Designing a minibinder for a Sphingomonas DUF4142 domain-containing protein

Target, the DUF4142 domain-containing protein: MSRRETGIRTSAVFLAGAFAASGLWPLAAQQAGSRQTREFVQAAAQSDTFEELEAQTVLGQSADPQIRAFAQQMIEAHMQTTAALAAATMRAGLEPPSKAMSSDQAQWLGALQSVRGPEFDRLYVRQQVLAHRSALITEQRYASGGDQLDVKLAAASATPIIASHLQMAEQMQAKFGG

Starting binder: DLSDEEARAELERLIPRDDPVAFLNLISSVNPSRLSPETLRAMIRYARRMARKSDNRDQFDAAIDILRRALR

A model of the two together, with the target as the first chain:
Amino acid sequence: MSRRETGIRTSAVFLAGAFAASGLWPLAAQQAGSRQTREFVQAAAQSDTFEELEAQTVLGQSADPQIRAFAQQMIEAHMQTTAALAAATMRAGLEPPSKAMSSDQAQWLGALQSVRGPEFDRLYVRQQVLAHRSALITEQRYASGGDQLDVKLAAASATPIIASHLQMAEQMQAKFGG
Amino acid sequence: DLSDEEARAELERLIPRDDPVAFLNLISSVNPSRLSPETLRAMIRYARRMARKSDNRDQFDAAIDILRRALR
Repeated sequence: MSRRETGIRTSAVFLAGAFAASGLWPLAAQQAGSRQTREFVQAAAQSDTFEELEAQTVLGQSADPQIRAFAQQMIEAHMQTTAALAAATMRAGLEPPSKAMSSDQAQWLGALQSVRGPEFDRLYVRQQVLAHRSALITEQRYASGGDQLDVKLAAASATPIIASHLQMAEQMQAKFGG
Repeated sequence: DLSDEEARAELERLIPRDDPVAFLNLISSVNPSRLSPETLRAMIRYARRMARKSDNRDQFDAAIDILRRALR
């Protein structure tokens, strides 16, 4: 249930929602945020989901120790970036994003799940290079031009992590003939 | 890995349609460093078209970066 200008949830009272309270008021209970911020938060959350599911696939299919070690790192790191993003959106009073993958990401996961052996490892690494290069662009853009401070700081904190992952993926790509 | 000729043929199939998923699959099926400049430039043009029409343009900007690095 909402309050007027809250347009939203809410409202409740309680809610964890609902904060609220009429007191000092993070109005609209939770805000939708600017388009820029909503798009960033959704893209970052979707990227984390994709990375975790891809890494789980790797741990079920690849025997290569380097590929498996990278996947384990992706699970841990992207759980941490998910938690940091969630904390930032909470501090900002923003609605949480949907974590469902995009249709493109779902199709890439399906393509990966359909192959085995060295082709699997090569495809995974190629997907990881493109995905992390895309994520780096997204994080850097918001870290520099984002209009919500808490989320902007989260993007800035994630940027070096994503850059390190991209470098690792690119080094693996060179080794796996890609 | 698709050969330069195979990649060009697949791209020609895609050009008359907006199929961003098929393009992203094409990118994952090639080694860009082994593609001709003509194929790389054609792929970049297609990726730019998809970027203008996509809600998530950053993946196409990333593909363009990868293709540009291979072009030079």

Every structure and every effect on binding described here is computed rather than measured.

1. The starting binder is the first template, the design against which a variant is compared. Its N25, in helix 2, hydrogen-bonds to target W108. What does N25->R do? Prediction: affinity is lower, and the variant has no reliable placement on the target. Arginine may be too long to reproduce the short amide's bond in this setting.

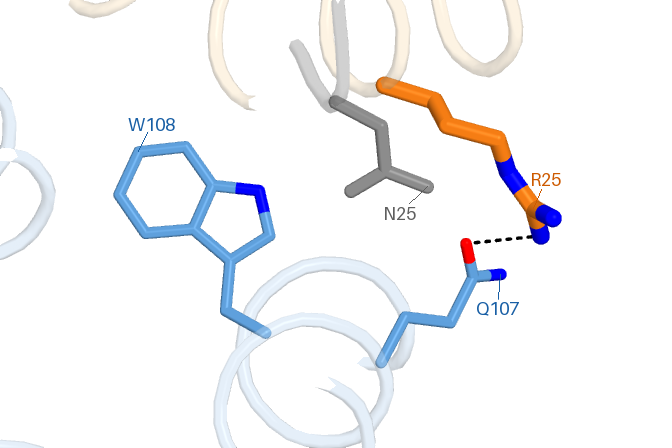
N25->R near target Q107 and W108, with the old side chain gray, the new one orange and target residues blue. Throughout, dashed lines are the polar contacts of just the one model drawn; the text goes by what most predictions agree on, which may be fewer bonds.

2. In binder helix 4, Q59 makes a backbone hydrogen bond with target S134, and I66 rests against target L130 and R133. How do Q59->M and I66->R fare together? Prediction: the pair greatly destabilizes the complex, leaving its arrangement uncertain. An arginine beside target R133 could be repelled, but neither mutation is tested alone.

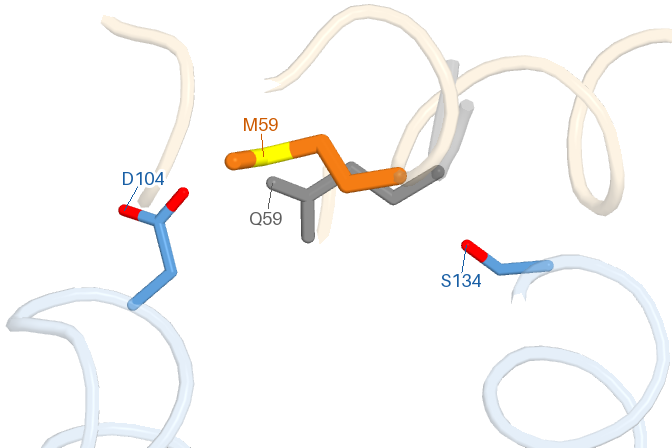
Q59->M, superimposed on the template's pose, with target D104 and S134.

3. Binder R57, in helix 4, lies close to another positive charge, target R141. What follows from R57->W? Prediction: affinity falls sharply, and no dependable binding mode emerges. Any relief from repulsion is apparently outweighed, perhaps by the difficulty of fitting a rigid indole ring.

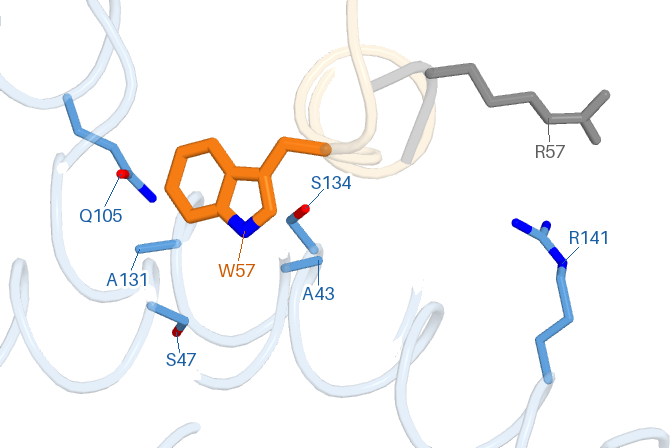
R57->W, superimposed on the template's pose, with target residues including S134 and R141.

4. Binder L24, in helix 2, lies against target D104 and W108, while loop residue V30 has a backbone hydrogen bond with target R126. What happens with L24->R and V30->G? Prediction: binding weakens, and the binder's position becomes unclear. Lost hydrophobic contact or a looser loop could each be responsible.

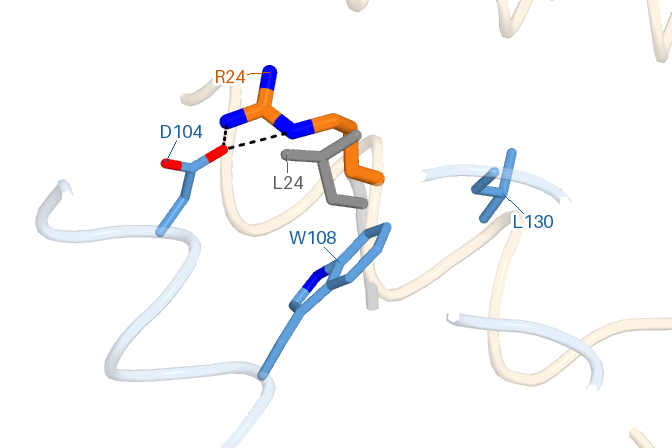
L24->R with target D104, W108 and L130.

5. Binder S29, in helix 2, only grazes target R126. How does S29->D affect binding? Prediction: the mutation is unfavorable, with no well-defined complex. Aspartate might be expected to pair with the arginine, and the contacts do not explain the loss.

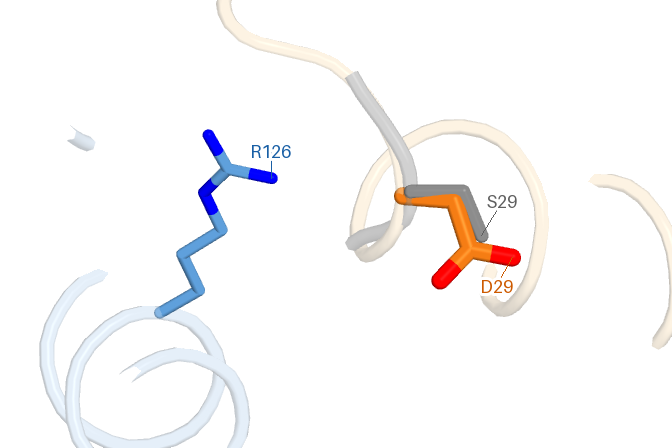
S29->D, superimposed on the template's pose, with target R126.

6. Binder A62, in helix 4, sits against target R133 and S134. What is the effect of A62->S? Prediction: affinity is much lower, and the model cannot place the binder with confidence. Serine adds only a hydroxyl, which suggests a snug site with little tolerance for extra size or polarity.

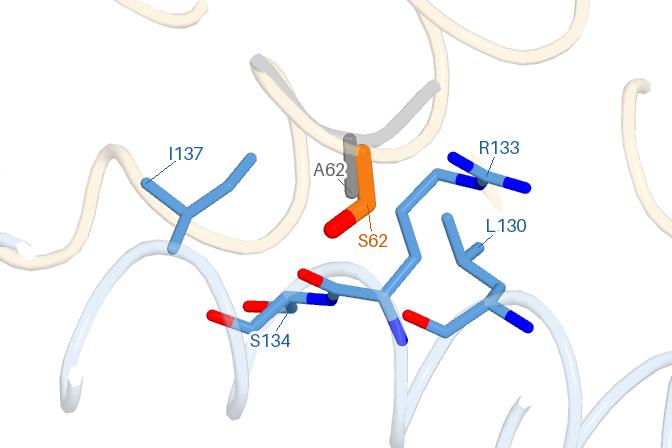
A62->S, superimposed on the template's pose, with target L130, R133, S134 and I137.

7. Binder D58, in helix 4, contacts target I137 and T138, hydrogen-bonds to that threonine and forms a salt bridge with target R141. What does D58->I bring? Prediction: binding is greatly weakened, and the docking is unresolved. Isoleucine can supply neither polar interaction, which probably accounts for the drop.

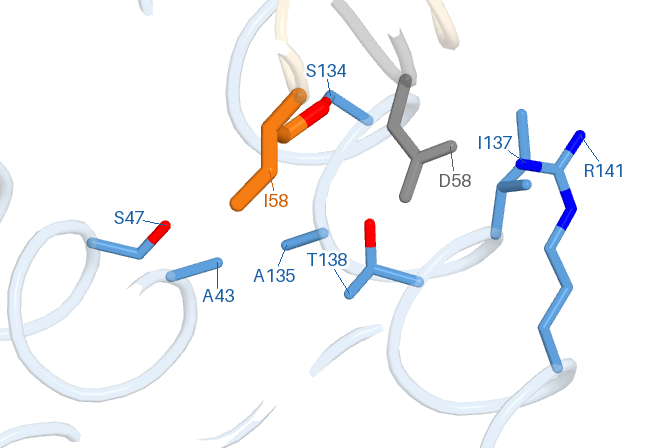
D58->I with target residues including I137, T138 and R141.

8. Binder R69, in helix 4, leans on target R133 despite their shared positive charge. How does R69->M compare? Prediction: affinity decreases, and no trustworthy pose is found. Removing a like charge is not enough here, possibly because this position prefers a polar side chain.

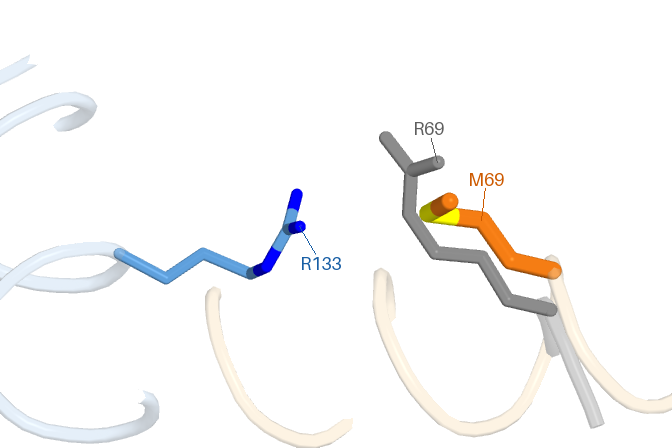
R69->M with target R133.

9. Binder Q59 meets target S134 through a backbone hydrogen bond. What happens when Q59->N shortens it by one carbon? Prediction: affinity is higher, and this variant becomes the template. N59 keeps the backbone bond and adds another hydrogen bond to S134, so the shorter amide seems better matched to the distance. Elsewhere, binder N31 gains contact with target G178, while binder N25 loses its bond to target W108 and binder D61 its salt bridge with target R141.

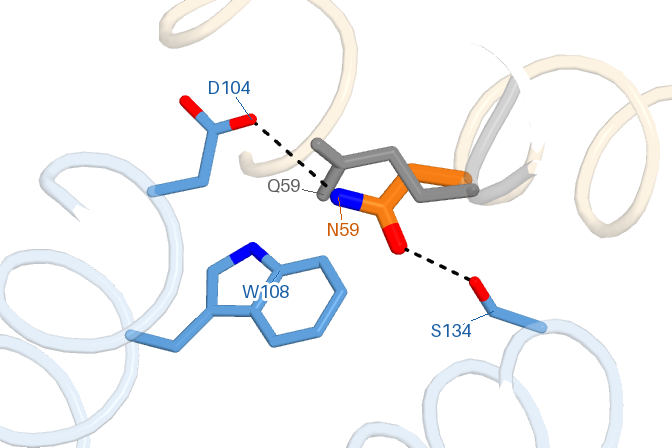
Q59->N with target D104, W108 and S134.

10. Binder A62 nestles against target R133 and S134, and binder I66 now touches target V129, L130 and R133. What comes of A62->R with I66->V? Prediction: the combination is highly unfavorable, and the binder finds no clear seat. A large cation at position 62 is a plausible cause, given the result with serine, though trimming I66 may also matter.

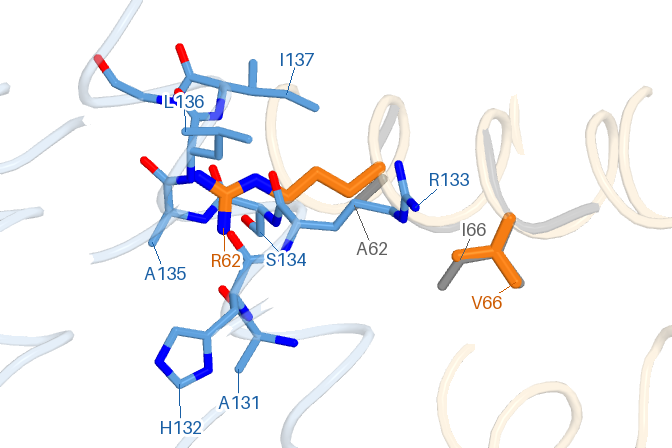
A62->R and I66->V, superimposed on the template's pose, with target A131 through T138.

11. In the current template, S28 of helix 2 makes only glancing contact with target L123, R126 and Q127. What does S28->L do? Prediction: affinity increases greatly, and the mutation joins the template. L28 packs against target W108, R126, Q127 and L130 and makes a backbone hydrogen bond with R126. Leucine likely fills a partly hydrophobic space that serine leaves empty. Binder D61 also regains its salt bridge with target R141, while binder L24 loses contact with target D104.

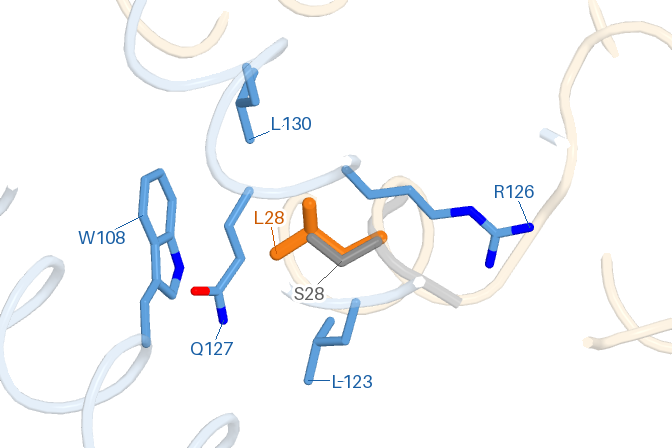
S28->L with target W108, L123, R126, Q127 and L130.

12. Binder D1 forms salt bridges with target R122 and R126, and binder L28 sits among target W108, R126, Q127 and L130. How do D1->Y and L28->Y fare? Prediction: they strongly destabilize the complex, whose geometry becomes doubtful. The first removes a complementary charge and the second may overfill the space, but their effects cannot be separated.

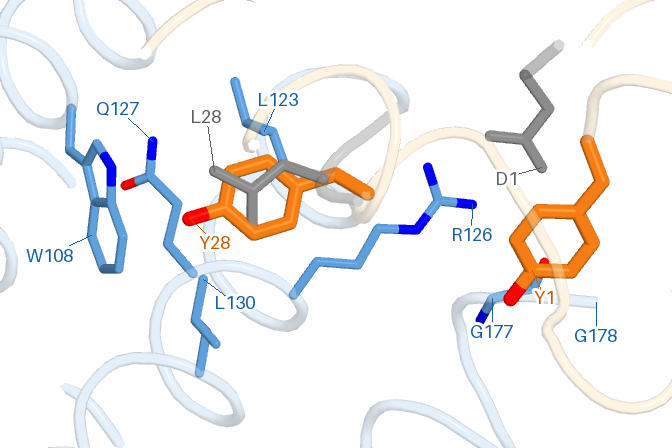
L28->Y and D1->Y with target residues including W108, R126, Q127 and L130.

13. Binder loop residue N56 hydrogen-bonds to target D104, and D65 in helix 4 rests on target R133. What results from N56->K and D65->Q? Prediction: binding strengthens, and both mutations enter the template. Q65 keeps the contact with R133 and adds a hydrogen bond, perhaps through its longer reach. K56 only brushes target S102 and D104, although its charge suits the aspartate. Either mutation could supply the gain.

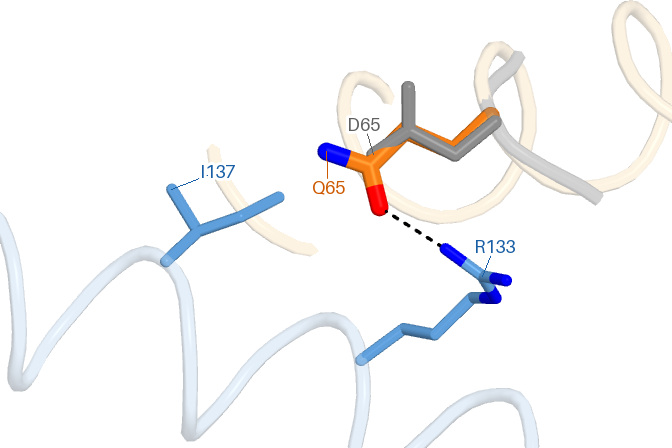
D65->Q with target R133 and I137.

14. Binder V21, in helix 2, now scarcely reaches target D104 and Q107, while D61 in helix 4 has its salt bridge with target R141. What do V21->S and D61->L do? Prediction: the pair is favorable and is carried forward. S21 hydrogen-bonds to target D104, L61 packs against target I137, and binder N25 recovers its bond to target W108. Each new side chain matches its partner's chemistry, and together these contacts seem to outweigh the lost salt bridge.

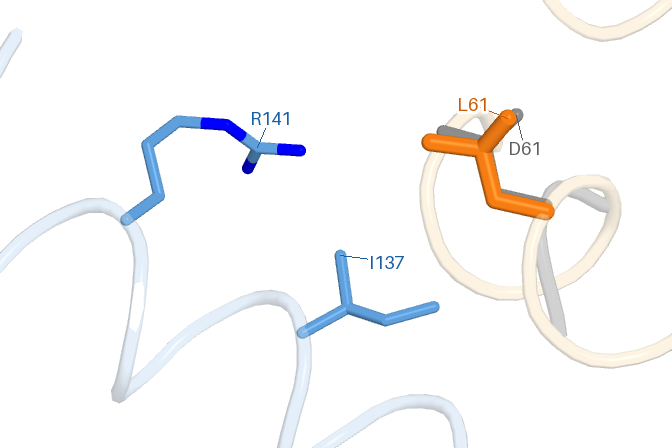
D61->L with target I137 and R141.

15. Binder R69 remains near target R133, but in this template it also contacts target E170 and forms a salt bridge with it. What does the charge reversal R69->D do? Prediction: affinity is essentially unchanged, so the template keeps R69. D69 pairs with R133 but lies near the negative E170. Either charge meets one attraction and one repulsion, which probably explains the tie.

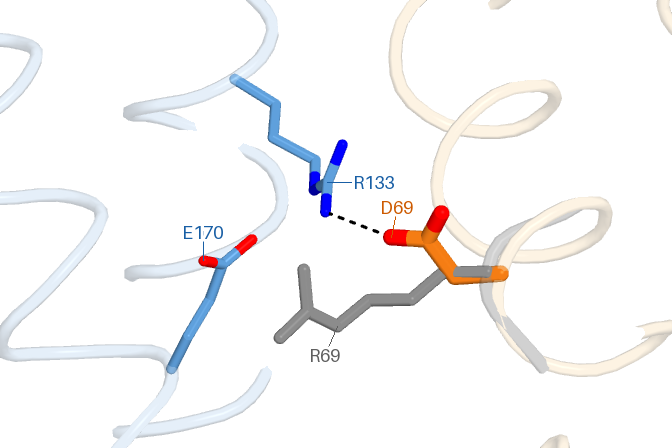
R69->D with target R133 and E170.

16. Binder V30 has its backbone hydrogen bond with target R126, and A63 in helix 4 lightly touches target L130. How do V30->I and A63->K fare? Prediction: affinity is far lower, with no convincing bound arrangement. Lysine may be too large and charged beside the leucine, though the added bulk at position 30 could also contribute.

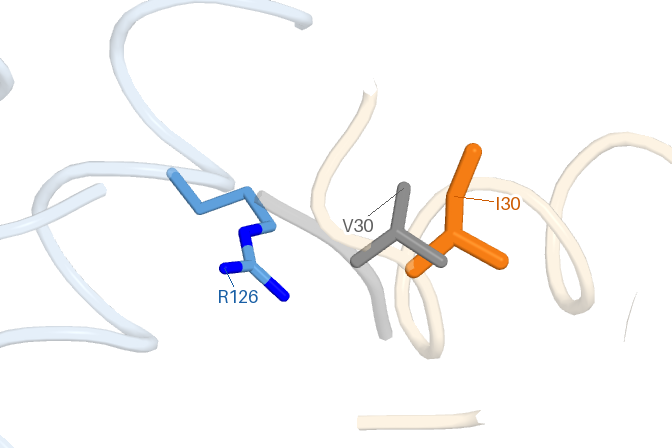
V30->I with target R126.

17. Binder N25 bonds to target W108, and binder R69 lies between target R133 and E170. What happens when N25->R and R69->D are combined in this template? Prediction: affinity stays about the same, and neither is kept. R25 lies against target Q107 and hydrogen-bonds to it, while D69 again pairs with R133 near E170. Since R69->D alone is neutral, N25->R appears tolerated here, unlike in variant 1, perhaps because the rest of the interface now holds the binder in place.

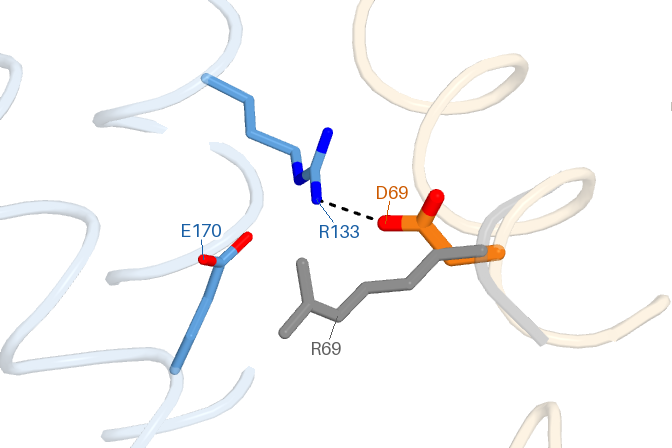
R69->D with target R133 and E170.

18. Binder L11, in helix 1, has no persistent contact with the target. What is the effect of L11->I? Prediction: affinity shows no real change, and the template stands. I11 also stays clear of the target, as expected for a conservative swap away from the interface, although binder N25 loses its bond to target W108.

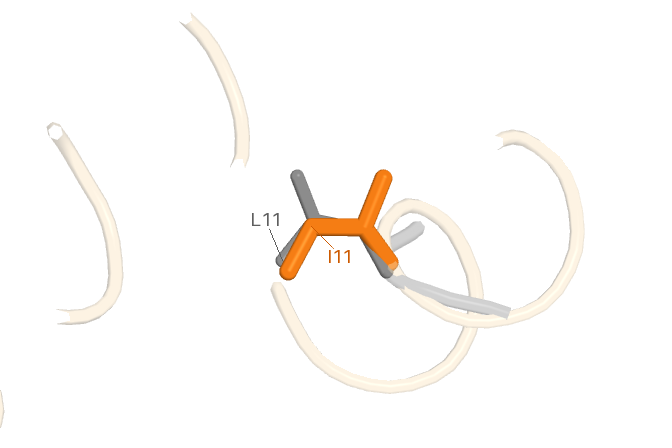
L11->I, with no target residue close enough to be drawn.

The best design is variant 14, which carries V21->S, S28->L, N56->K, Q59->N, D61->L and D65->Q. Its predicted affinity is much higher than that of the starting binder, and its interface is modelled with confidence.

Final binder: DLSDEEARAELERLIPRDDPSAFLNLILSVNPSRLSPETLRAMIRYARRMARKSDKRDNFLAAIQILRRALR

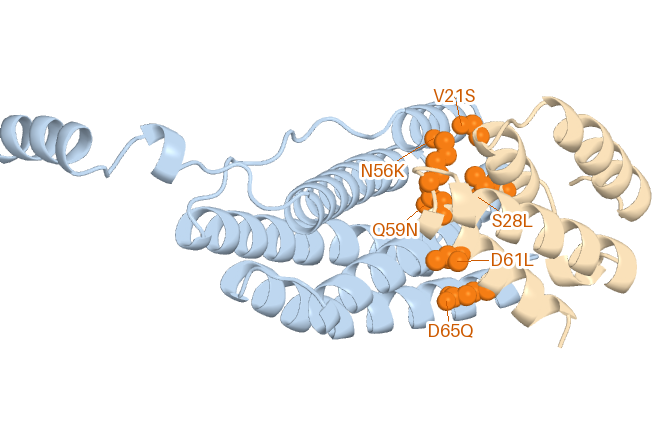
The final complex, with the target pale blue, the binder pale orange and the side chains that differ from the start as orange spheres.

The predictions favor a binder that engages this target mainly through helices 2 and 4. On helix 2, they favor leucine at position 28, packed among target W108, R126, Q127 and L130, which gives the largest predicted gain from a single mutation. On helix 4, they favor aspartate at 58 for target T138 and R141, a short amide at 59 for target S134, and a small alanine at 62 against target R133 and S134.

Other preferences are less certain because they come from paired mutations. Hydrophobic binder residues L24, L61 and I66 cover target W108, I137 and L130, respectively. Binder S21 and K56 offer target D104 a hydrogen bond and, in the final model, a salt bridge. Binder Q65 bonds to target R133, and binder D1 pairs with target R122 and R126. Position 69 accepts either charge in the later template, where position 25 also appears to accept arginine.

The predictions argue against serine or other added bulk at binder position 62, isoleucine at 58, tryptophan at 57, aspartate at 29 and methionine at 69. They also discourage the tested pairs that put long positive side chains at 24, 63 or 66, or tyrosines at 1 and 28. Overall, they favor side chains sized to the space available over mutations that merely add an opposite charge or remove a like one.